Mutations at the interface of a nanobody with the sulfurtransferase TusA

A cysteine, set in a loop just ahead of a proline, marks the site examined here on the sulfurtransferase TusA. Around it lie helices that offer both hydrophobic and charged side chains. The binder is a nanobody (VHH). All structures and binding outcomes described here are computed predictions, and none has been measured.

Target sequence: MEREIGKPDLEFDARGMKCPMPVIKARKYLDQLKTGQILLILADDPGAKKDFPAFCSQTGHELIASQEENGVFKFYIRKR

Starting nanobody: QVQLVESGGGLVQPGGSLRLSCAASGRTSEDYTTNWVRQPPGKGLEWVSGILEDIVFTTYADSVEGRFTIIRDNDKKMVYLQMTSLKTEDTAVYYCAKGKSFYHPDSLDYEGQGTQVTVSS

This is the structural model for those sequences.
Amino acid sequence: MEREIGKPDLEFDARGMKCPMPVIKARKYLDQLKTGQILLILADDPGAKKDFPAFCSQTGHELIASQEENGVFKFYIRKR
Amino acid sequence: QVQLVESGGGLVQPGGSLRLSCAASGRTSEDYTTNWVRQPPGKGLEWVSGILEDIVFTTYADSVEGRFTIIRDNDKKMVYLQMTSLKTEDTAVYYCAKGKSFYHPDSLDYEGQGTQVTVSS
Repeated sequence: MEREIGKPDLEFDARGMKCPMPVIKARKYLDQLKTGQILLILADDPGAKKDFPAFCSQTGHELIASQEENGVFKFYIRKR
Repeated sequence: QVQLVESGGGLVQPGGSLRLSCAASGRTSEDYTTNWVRQPPGKGLEWVSGILEDIVFTTYADSVEGRFTIIRDNDKKMVYLQMTSLKTEDTAVYYCAKGKSFYHPDSLDYEGQGTQVTVSS
């Protein structure tokens, strides 16, 4: 349930990238963040819908919300 | 040129376990993924699992998730597929393949002969 998603601390536009490139780059952005900060990823490869939940489960980063609108997927990830 | 050698296949009963091995003697800087792909008897290639080369990230076909685990050992230059709770439909020749993506067997590079896994009571 996404009640109030705070403003992301960093936004990464991965539209046009094919899996697994969005995850590879998202990891690098998360390395720049402090615990509790939020990364927003925009993606349009359908594989991202499988990749980002798996990535968060495996790294311990929290997938706060995922949204899909007009073929664009948004993933809000909180740095652990 | 990357050489991938698969091993560890065999005959096992349903519910059993096996661990497949993929030996890689070299890696190209252009490949990001190592994948397991299988070919059931009389069927085409089916993607099973994949792992990223540079970070810890694994992904699985829905049909094997929760039963199979892909593992990379960088010290030994090996990738493994730990299979548990095997079913007869897992019977196939299993291949190790490298590439730049997951999910699509036709986009991957194969070098080995594969290893036969047979699940039969």

Numbering runs sequentially along each chain, not by an antibody scheme. In the starting model, binder Tyr32, Leu52 and Phe102 cover a patch formed by target Pro20, Met21 and Ile24. Binder Ile55 rests on target Arg27, and binder Phe57 lies against target Val23, Asp51, Ala54 and Phe55. Binder Thr58 and Tyr103 hydrogen-bond to target Gln58 and Asp51, respectively, while binder Asp62 and Glu65 form salt bridges with target Lys50. Each trial mutates the best nanobody so far, called the baseline, and is compared with it.

Trial 1. T59V with H104Y is predicted to bind much better than the starting design. In CDR3, the third antigen-binding loop, His104 has no stable contact, whereas Tyr104 lies against target Lys18 and Asp45 and hydrogen-bonds to Asp45. Position 59 only grazes the target as either threonine or valine. Elsewhere, binder Tyr32 adds contacts with target Pro20 and Ile24, and binder Phe57 with target Gln58. The longer reach of tyrosine is a plausible explanation, although this trial does not separate the mutations. Both are carried forward.

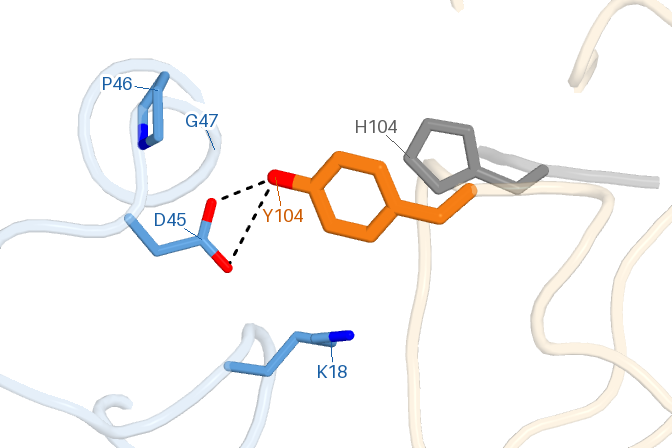
H104Y beside target Lys18, Asp45, Pro46 and Gly47, with the old side chain in gray, the new one in orange and target residues in blue. Dashes in these pictures mark polar contacts in a single prediction; a bond that most other predictions lack is treated as absent in the text.

Trial 2. Y104F gives a large predicted loss. Phenylalanine keeps the ring but lacks the hydroxyl that bonds to target Asp45, and it makes no lasting contact. Binder Tyr32 also loses target Pro20, and binder Ser101 loses target Lys18. Because the hydroxyl is the only difference, its hydrogen bond probably holds the ring in place and helps seat the loop. Tyr104 stays.

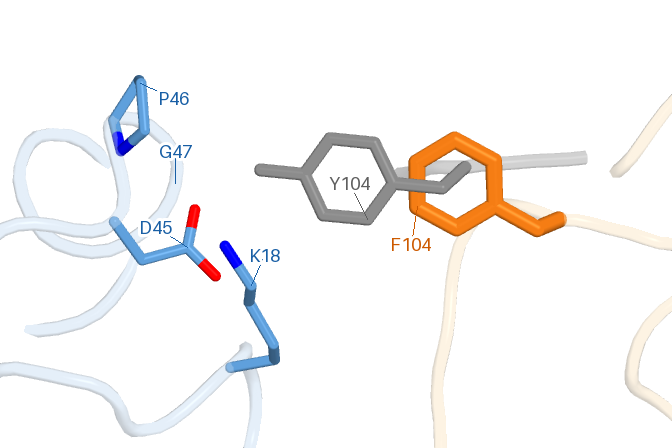
Y104F with target Lys18, Asp45, Pro46 and Gly47.

Trial 3. With F57Y and F102L, the nanobody is much less likely to bind, by the model. Tyr57, in CDR2, keeps the contacts of phenylalanine and adds hydrogen bonds to the backbone and side chain of target Asp51. Leu102, in CDR3, keeps both the backbone hydrogen bond to target Cys19 and the contact with Pro20. Binder Tyr104 even gains a bond to the backbone of target Gly47. The contacts do not explain the loss, and neither mutation is kept.

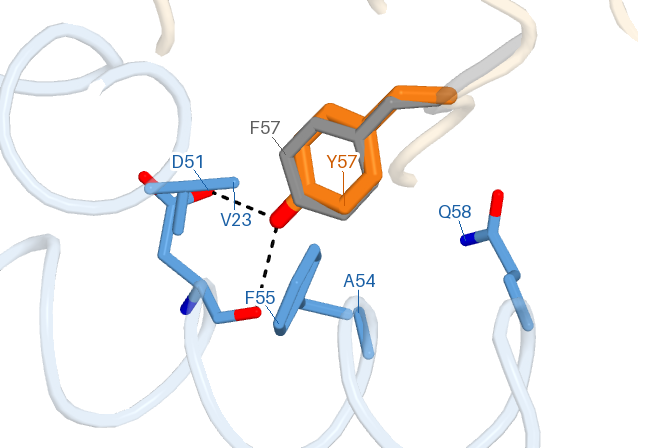
F57Y among target Val23, Asp51, Ala54, Phe55 and Gln58.

Trial 4. V59L with Y104H is predicted to bind much worse. Leu59 remains at the margin of the interface, while histidine gives up the contacts of Tyr104 with target Lys18 and Asp45. Binder Tyr32 and Thr33 lose target Pro20 and binder Ser101 loses target Lys18, although binder Phe102 gains target Cys19. Histidine may be too short to replace tyrosine, but a cost from Leu59 cannot be excluded. The baseline stands.

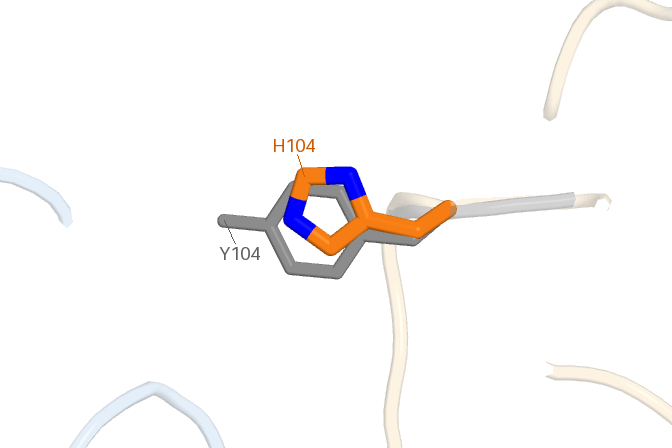
Y104H, with the old binder laid onto the new pose and no target residue near enough to draw.

Trial 5. T58M leaves predicted binding about the same. Binder residue 58 hydrogen-bonds to target Gln58 through its backbone, so the bond survives the change of side chain. Methionine also leans against that glutamine, with no evident benefit. The baseline keeps Thr58.

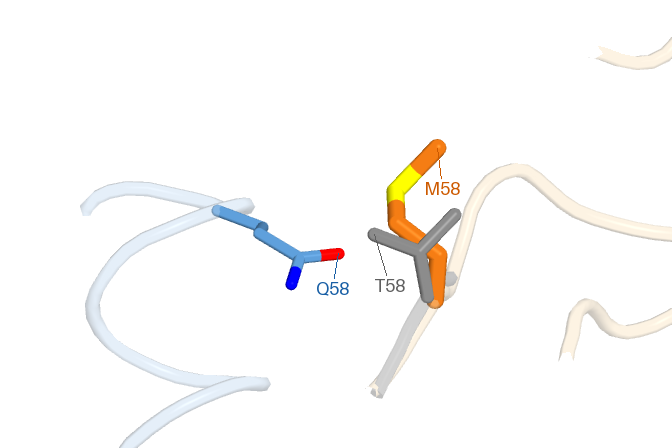
T58M next to target Gln58.

Trial 6. Y104G brings a large predicted loss. With no side chain, glycine cannot reach target Lys18 or Asp45, and it may also make CDR3 more flexible. Binder Tyr32, Ser101 and Tyr103 lose their contacts with target Pro20, Lys18 and Gly47, respectively, which suggests that Tyr104 supports more of the interface than it touches. The mutation is dropped.

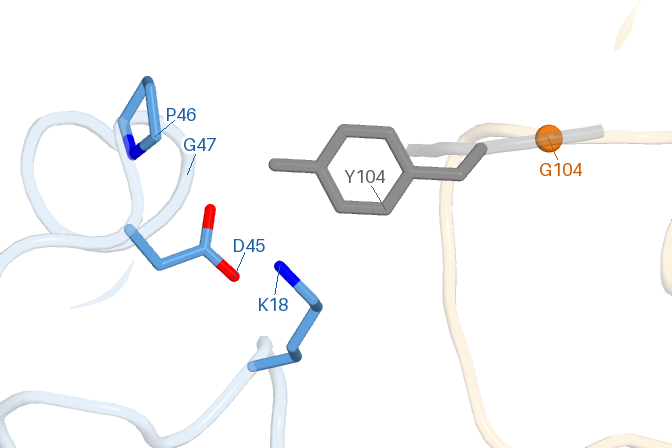
Y104G with target Lys18, Asp45, Pro46 and Gly47.

Trial 7. I55W is predicted to bind better. Isoleucine at this CDR2 position meets only target Arg27, whereas tryptophan spans target Val23, Arg27 and Phe55. The broad indole ring suits both an arginine side chain and the nonpolar surface beside it, and it probably extends the patch already covered by binder Phe57. Trp55 joins the baseline.

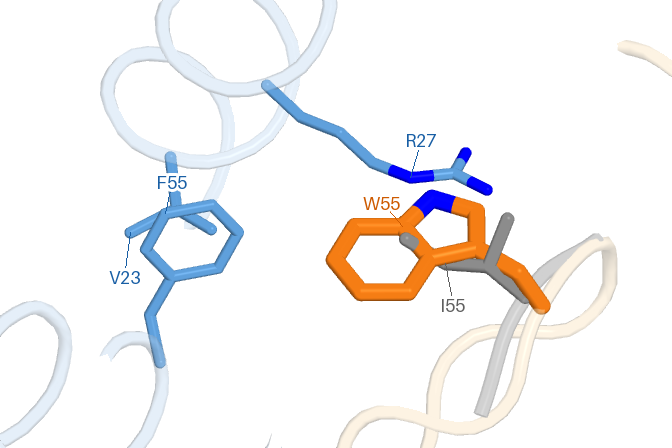
I55W beside target Val23, Arg27 and Phe55.

Trial 8. Y104K makes binding less likely, by the model. The tyrosine's hydrogen bond to target Asp45 disappears, and lysine finds no steady partner. A positive charge could in principle pair with that aspartate, but no salt bridge forms, perhaps because a flexible chain positions its tip less reliably than a ring does. Tyr104 is retained.

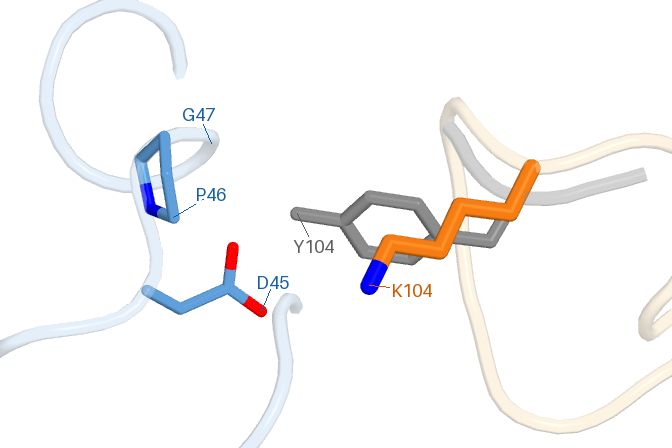
Y104K near target Asp45, Pro46 and Gly47.

Trial 9. F57N with Y103K produces a large predicted loss. In the baseline, Phe57 contacts target Val23, Asp51, Ala54, Phe55 and Gln58, while Tyr103 in CDR3 contacts target Cys19, Gly47, Lys50 and Asp51 and hydrogen-bonds to Asp51. The variant cannot be placed on the target with confidence, so its contacts are unknown. Removing both rings probably strips out the center of the interface, though the share of each is unresolved. Neither mutation is kept.

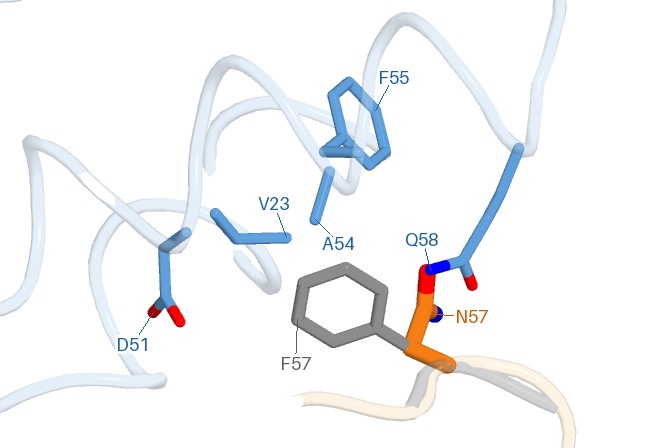
F57N, with the variant laid onto the baseline's pose, among target residues including Val23, Asp51, Ala54, Phe55 and Gln58.

Trial 10. D31Y with W55D is predicted to bind much worse. Position 31, in CDR1, has no stable contact before or after. Asp55 still touches target Arg27 and forms a salt bridge with it, but no longer covers target Val23 and Phe55. The charge pair seems a poor exchange for that nonpolar contact, although Tyr31 may contribute indirectly. The baseline is unchanged.

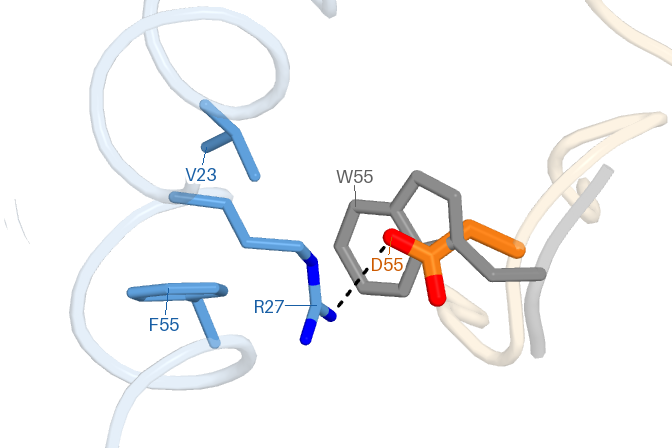
W55D with target Val23, Arg27 and Phe55.

Trial 11. V59A with Y103E leaves the nanobody far less likely to bind, by the model. No reliable pose emerges, so only the old contacts can be read. Val59 merely brushes target Asp51 and Ala54, whereas Tyr103 is closely engaged and bonded to Asp51. A glutamate facing that aspartate is the likelier cause, but it is not tested alone. Both mutations are discarded.

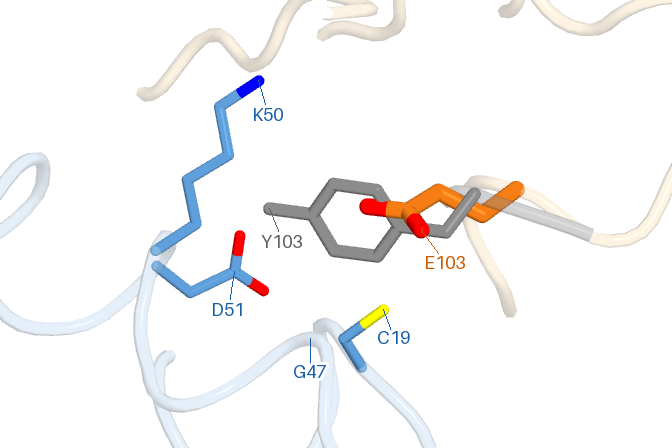
Y103E with target Cys19, Gly47, Lys50 and Asp51.

Trial 12. Y32F with L108Y yields a predicted gain. In the current baseline, Tyr32 of CDR1 has no steady contact, while Phe32 settles against target Pro20, Met21 and Ile24. This patch is nonpolar and plausibly prefers a ring without a hydroxyl. Position 108, in CDR3, has no lasting contact as either residue, though an indirect effect on the loop remains possible. Both mutations enter the baseline.

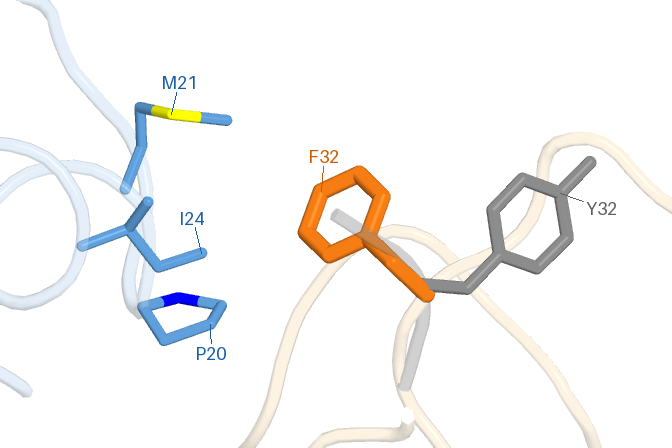
Y32F beside target Pro20, Met21 and Ile24.

Trial 13. W55D, now alone, is predicted to bind worse. As in trial 10, aspartate forms a salt bridge with target Arg27 and gives up target Val23 and Phe55. Here the loss belongs to position 55. A surface salt bridge must compete with water, which may explain why it does not make up for the missing indole. Trp55 stays.

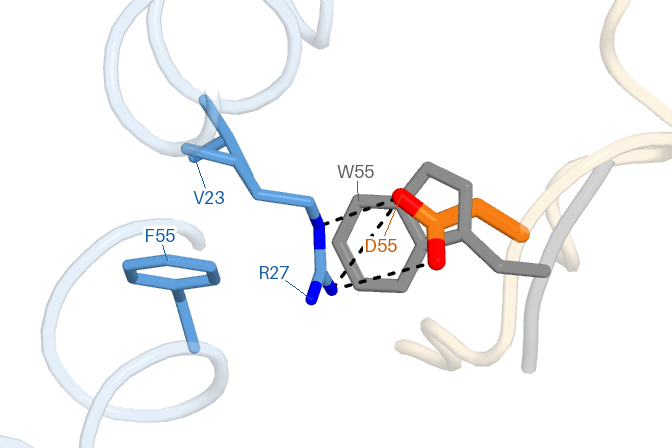
W55D near target Val23, Arg27 and Phe55.

Trial 14. F32D with V59T results in a predicted loss. Asp32 leaves target Pro20, Met21 and Ile24, and binder Leu52 also loses Pro20, while Thr59 remains peripheral. Neighbors in CDR1 partly fill in: binder Glu30 touches target Ile24 and forms a salt bridge with target Lys28, and binder Asp31 touches target Met21. These contacts appear not to replace a ring on the nonpolar patch, although Thr59 may share the cost. The baseline stands.

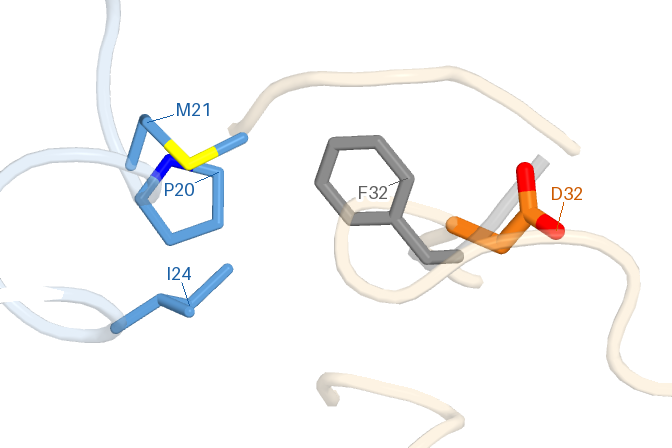
F32D with target Pro20, Met21 and Ile24.

Trial 15. F32N with Y103F is predicted to bind much worse. Asparagine, though uncharged, also fails to hold the patch around target Pro20. Phe103 keeps the packing of tyrosine but cannot hydrogen-bond to target Asp51, and binder Ser101 and Tyr104 both lose target Lys18. Each mutation removes an interaction, so either or both may be responsible. Neither is carried forward.

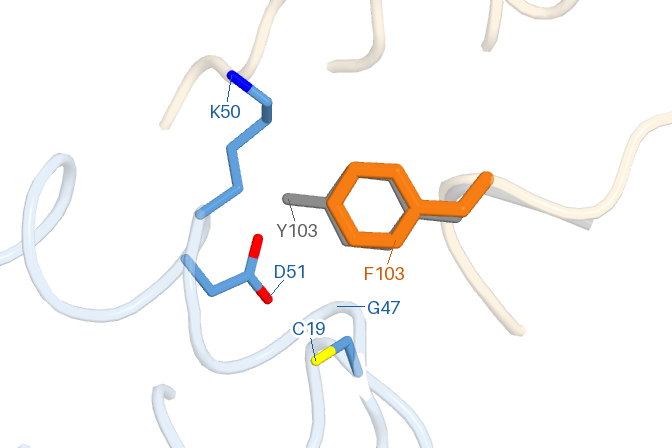
Y103F among target Cys19, Gly47, Lys50 and Asp51.

Trial 16. F57V with S101I causes a large predicted loss. Of the surface covered by Phe57, valine packs against only target Phe55, though its backbone bonds to target Gln58. Ile101, in CDR3, touches target Lys18 as serine does, but binder Tyr104 loses that contact. Binder Val59 gains target Lys50 and Asp51, and binder Phe102 also gains Asp51. Valine is probably too small for the space at 57, although Ile101 may also matter. Both mutations are dropped.

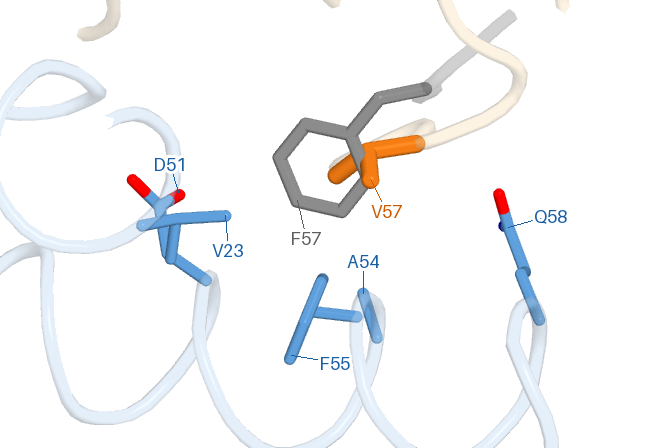
F57V among target Val23, Asp51, Ala54, Phe55 and Gln58.

Trial 17. With V56Y and Y103E, binding is much less likely, by the model. Position 56, in CDR2, only skims target Gln58 in either form. Glu103 loses the packing and hydrogen bond of tyrosine and puts a negative charge close to target Asp51. The salt bridge from binder Glu65 to target Lys50 also breaks, while binder Val59 gains contact with that lysine. Repulsion and lost packing at 103 are the likely causes, consistent with trial 11. The baseline is retained.

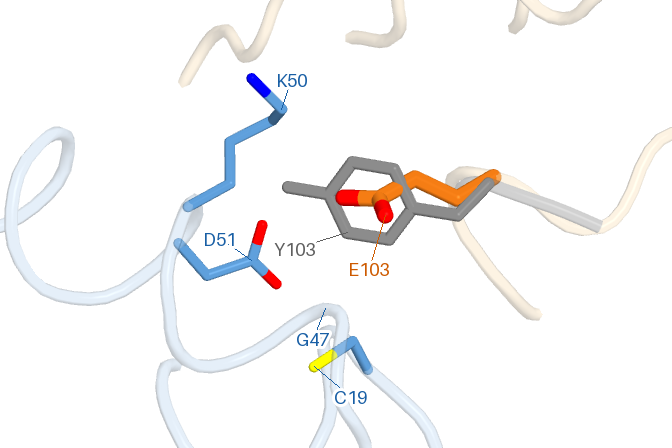
Y103E beside target Cys19, Gly47, Lys50 and Asp51.

Trial 18. T58E with F102M is predicted to bind worse. Glu58 preserves the backbone bond to target Gln58, and Met102 preserves the backbone bond to target Cys19 and the contact with Pro20. The only contact lost is between binder Phe57 and target Gln58, which does little to explain the result. Neither mutation is kept.

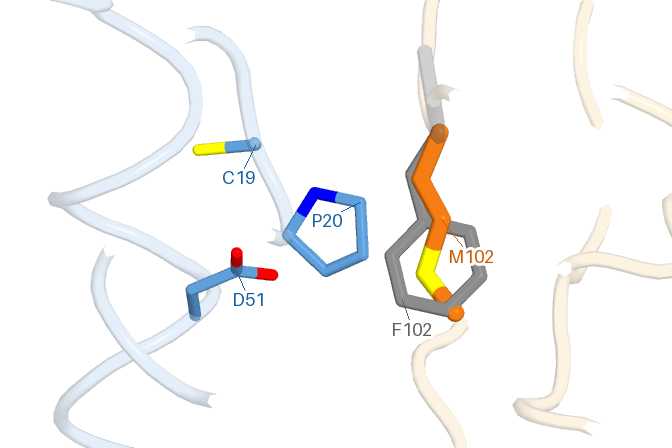
F102M with target Cys19, Pro20 and Asp51.

Trial 19. F57K with F102G gives a large predicted loss. The model finds no dependable placement for this variant. Lysine puts a charge where Phe57 meets a largely nonpolar surface, and glycine removes the ring that rests on target Pro20. Either change could plausibly unseat the nanobody, and the baseline stands.

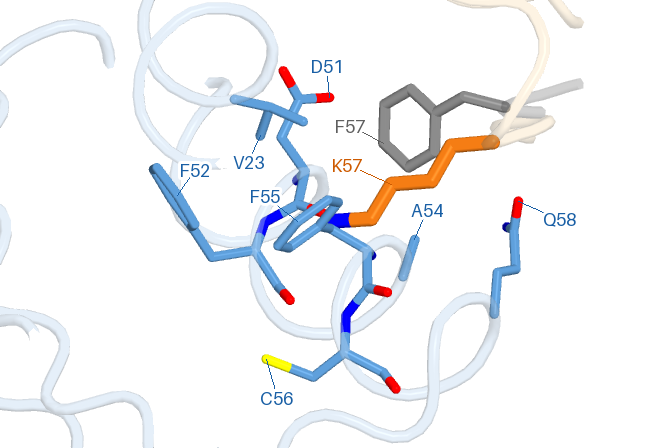
F57K, with the variant laid onto the baseline's pose, among target residues including Val23, Asp51, Ala54, Phe55 and Gln58.

The best design overall is that of trial 12, which carries Y32F, I55W, T59V, H104Y and L108Y. It is predicted to bind much better than the starting nanobody, and its interface is modelled with confidence.

Final nanobody: QVQLVESGGGLVQPGGSLRLSCAASGRTSEDFTTNWVRQPPGKGLEWVSGILEDWVFTVYADSVEGRFTIIRDNDKKMVYLQMTSLKTEDTAVYYCAKGKSFYYPDSYDYEGQGTQVTVSS

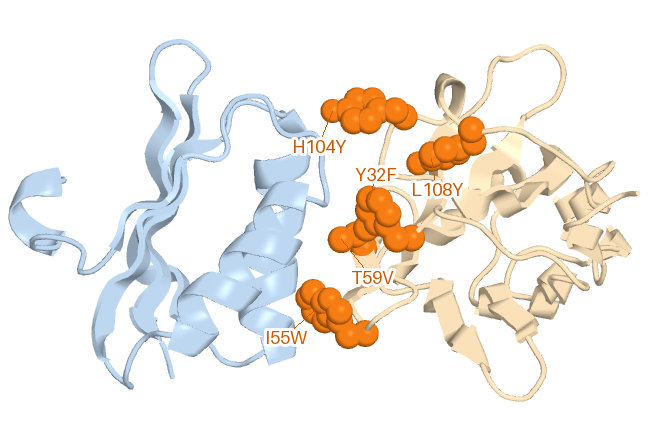
The whole final complex, with the target in pale blue, the binder in pale orange and the side chains that differ from the start as orange spheres.

Against this site, the predictions favor aromatic side chains matched to the polarity of each patch. Nonpolar surfaces take hydrophobic rings: binder Phe32 on target Pro20, Met21 and Ile24, binder Trp55 and Phe57 around target Val23 and Phe55, and binder Phe102 on target Pro20. The aspartates take tyrosines, with binder Tyr103 bonded to target Asp51 and binder Tyr104 to target Asp45. The evidence is firmest for Trp55 and Tyr104, which are tested by single mutations, while the other ring preferences rest on paired changes.

Around these rings, the favored design keeps binder Thr33 and Leu52 on target Pro20, acidic binder residues 62 and 65 beside target Lys50, and backbone hydrogen bonds from binder residues 58, 60 and 102. The predictions disfavor small or charged replacements for the rings, including an acid facing target Asp51 and even charges that look complementary, such as binder Asp55 or Lys104. They also disfavor removing the hydroxyl of binder Tyr104, and they do not reward every added hydrogen bond or salt bridge.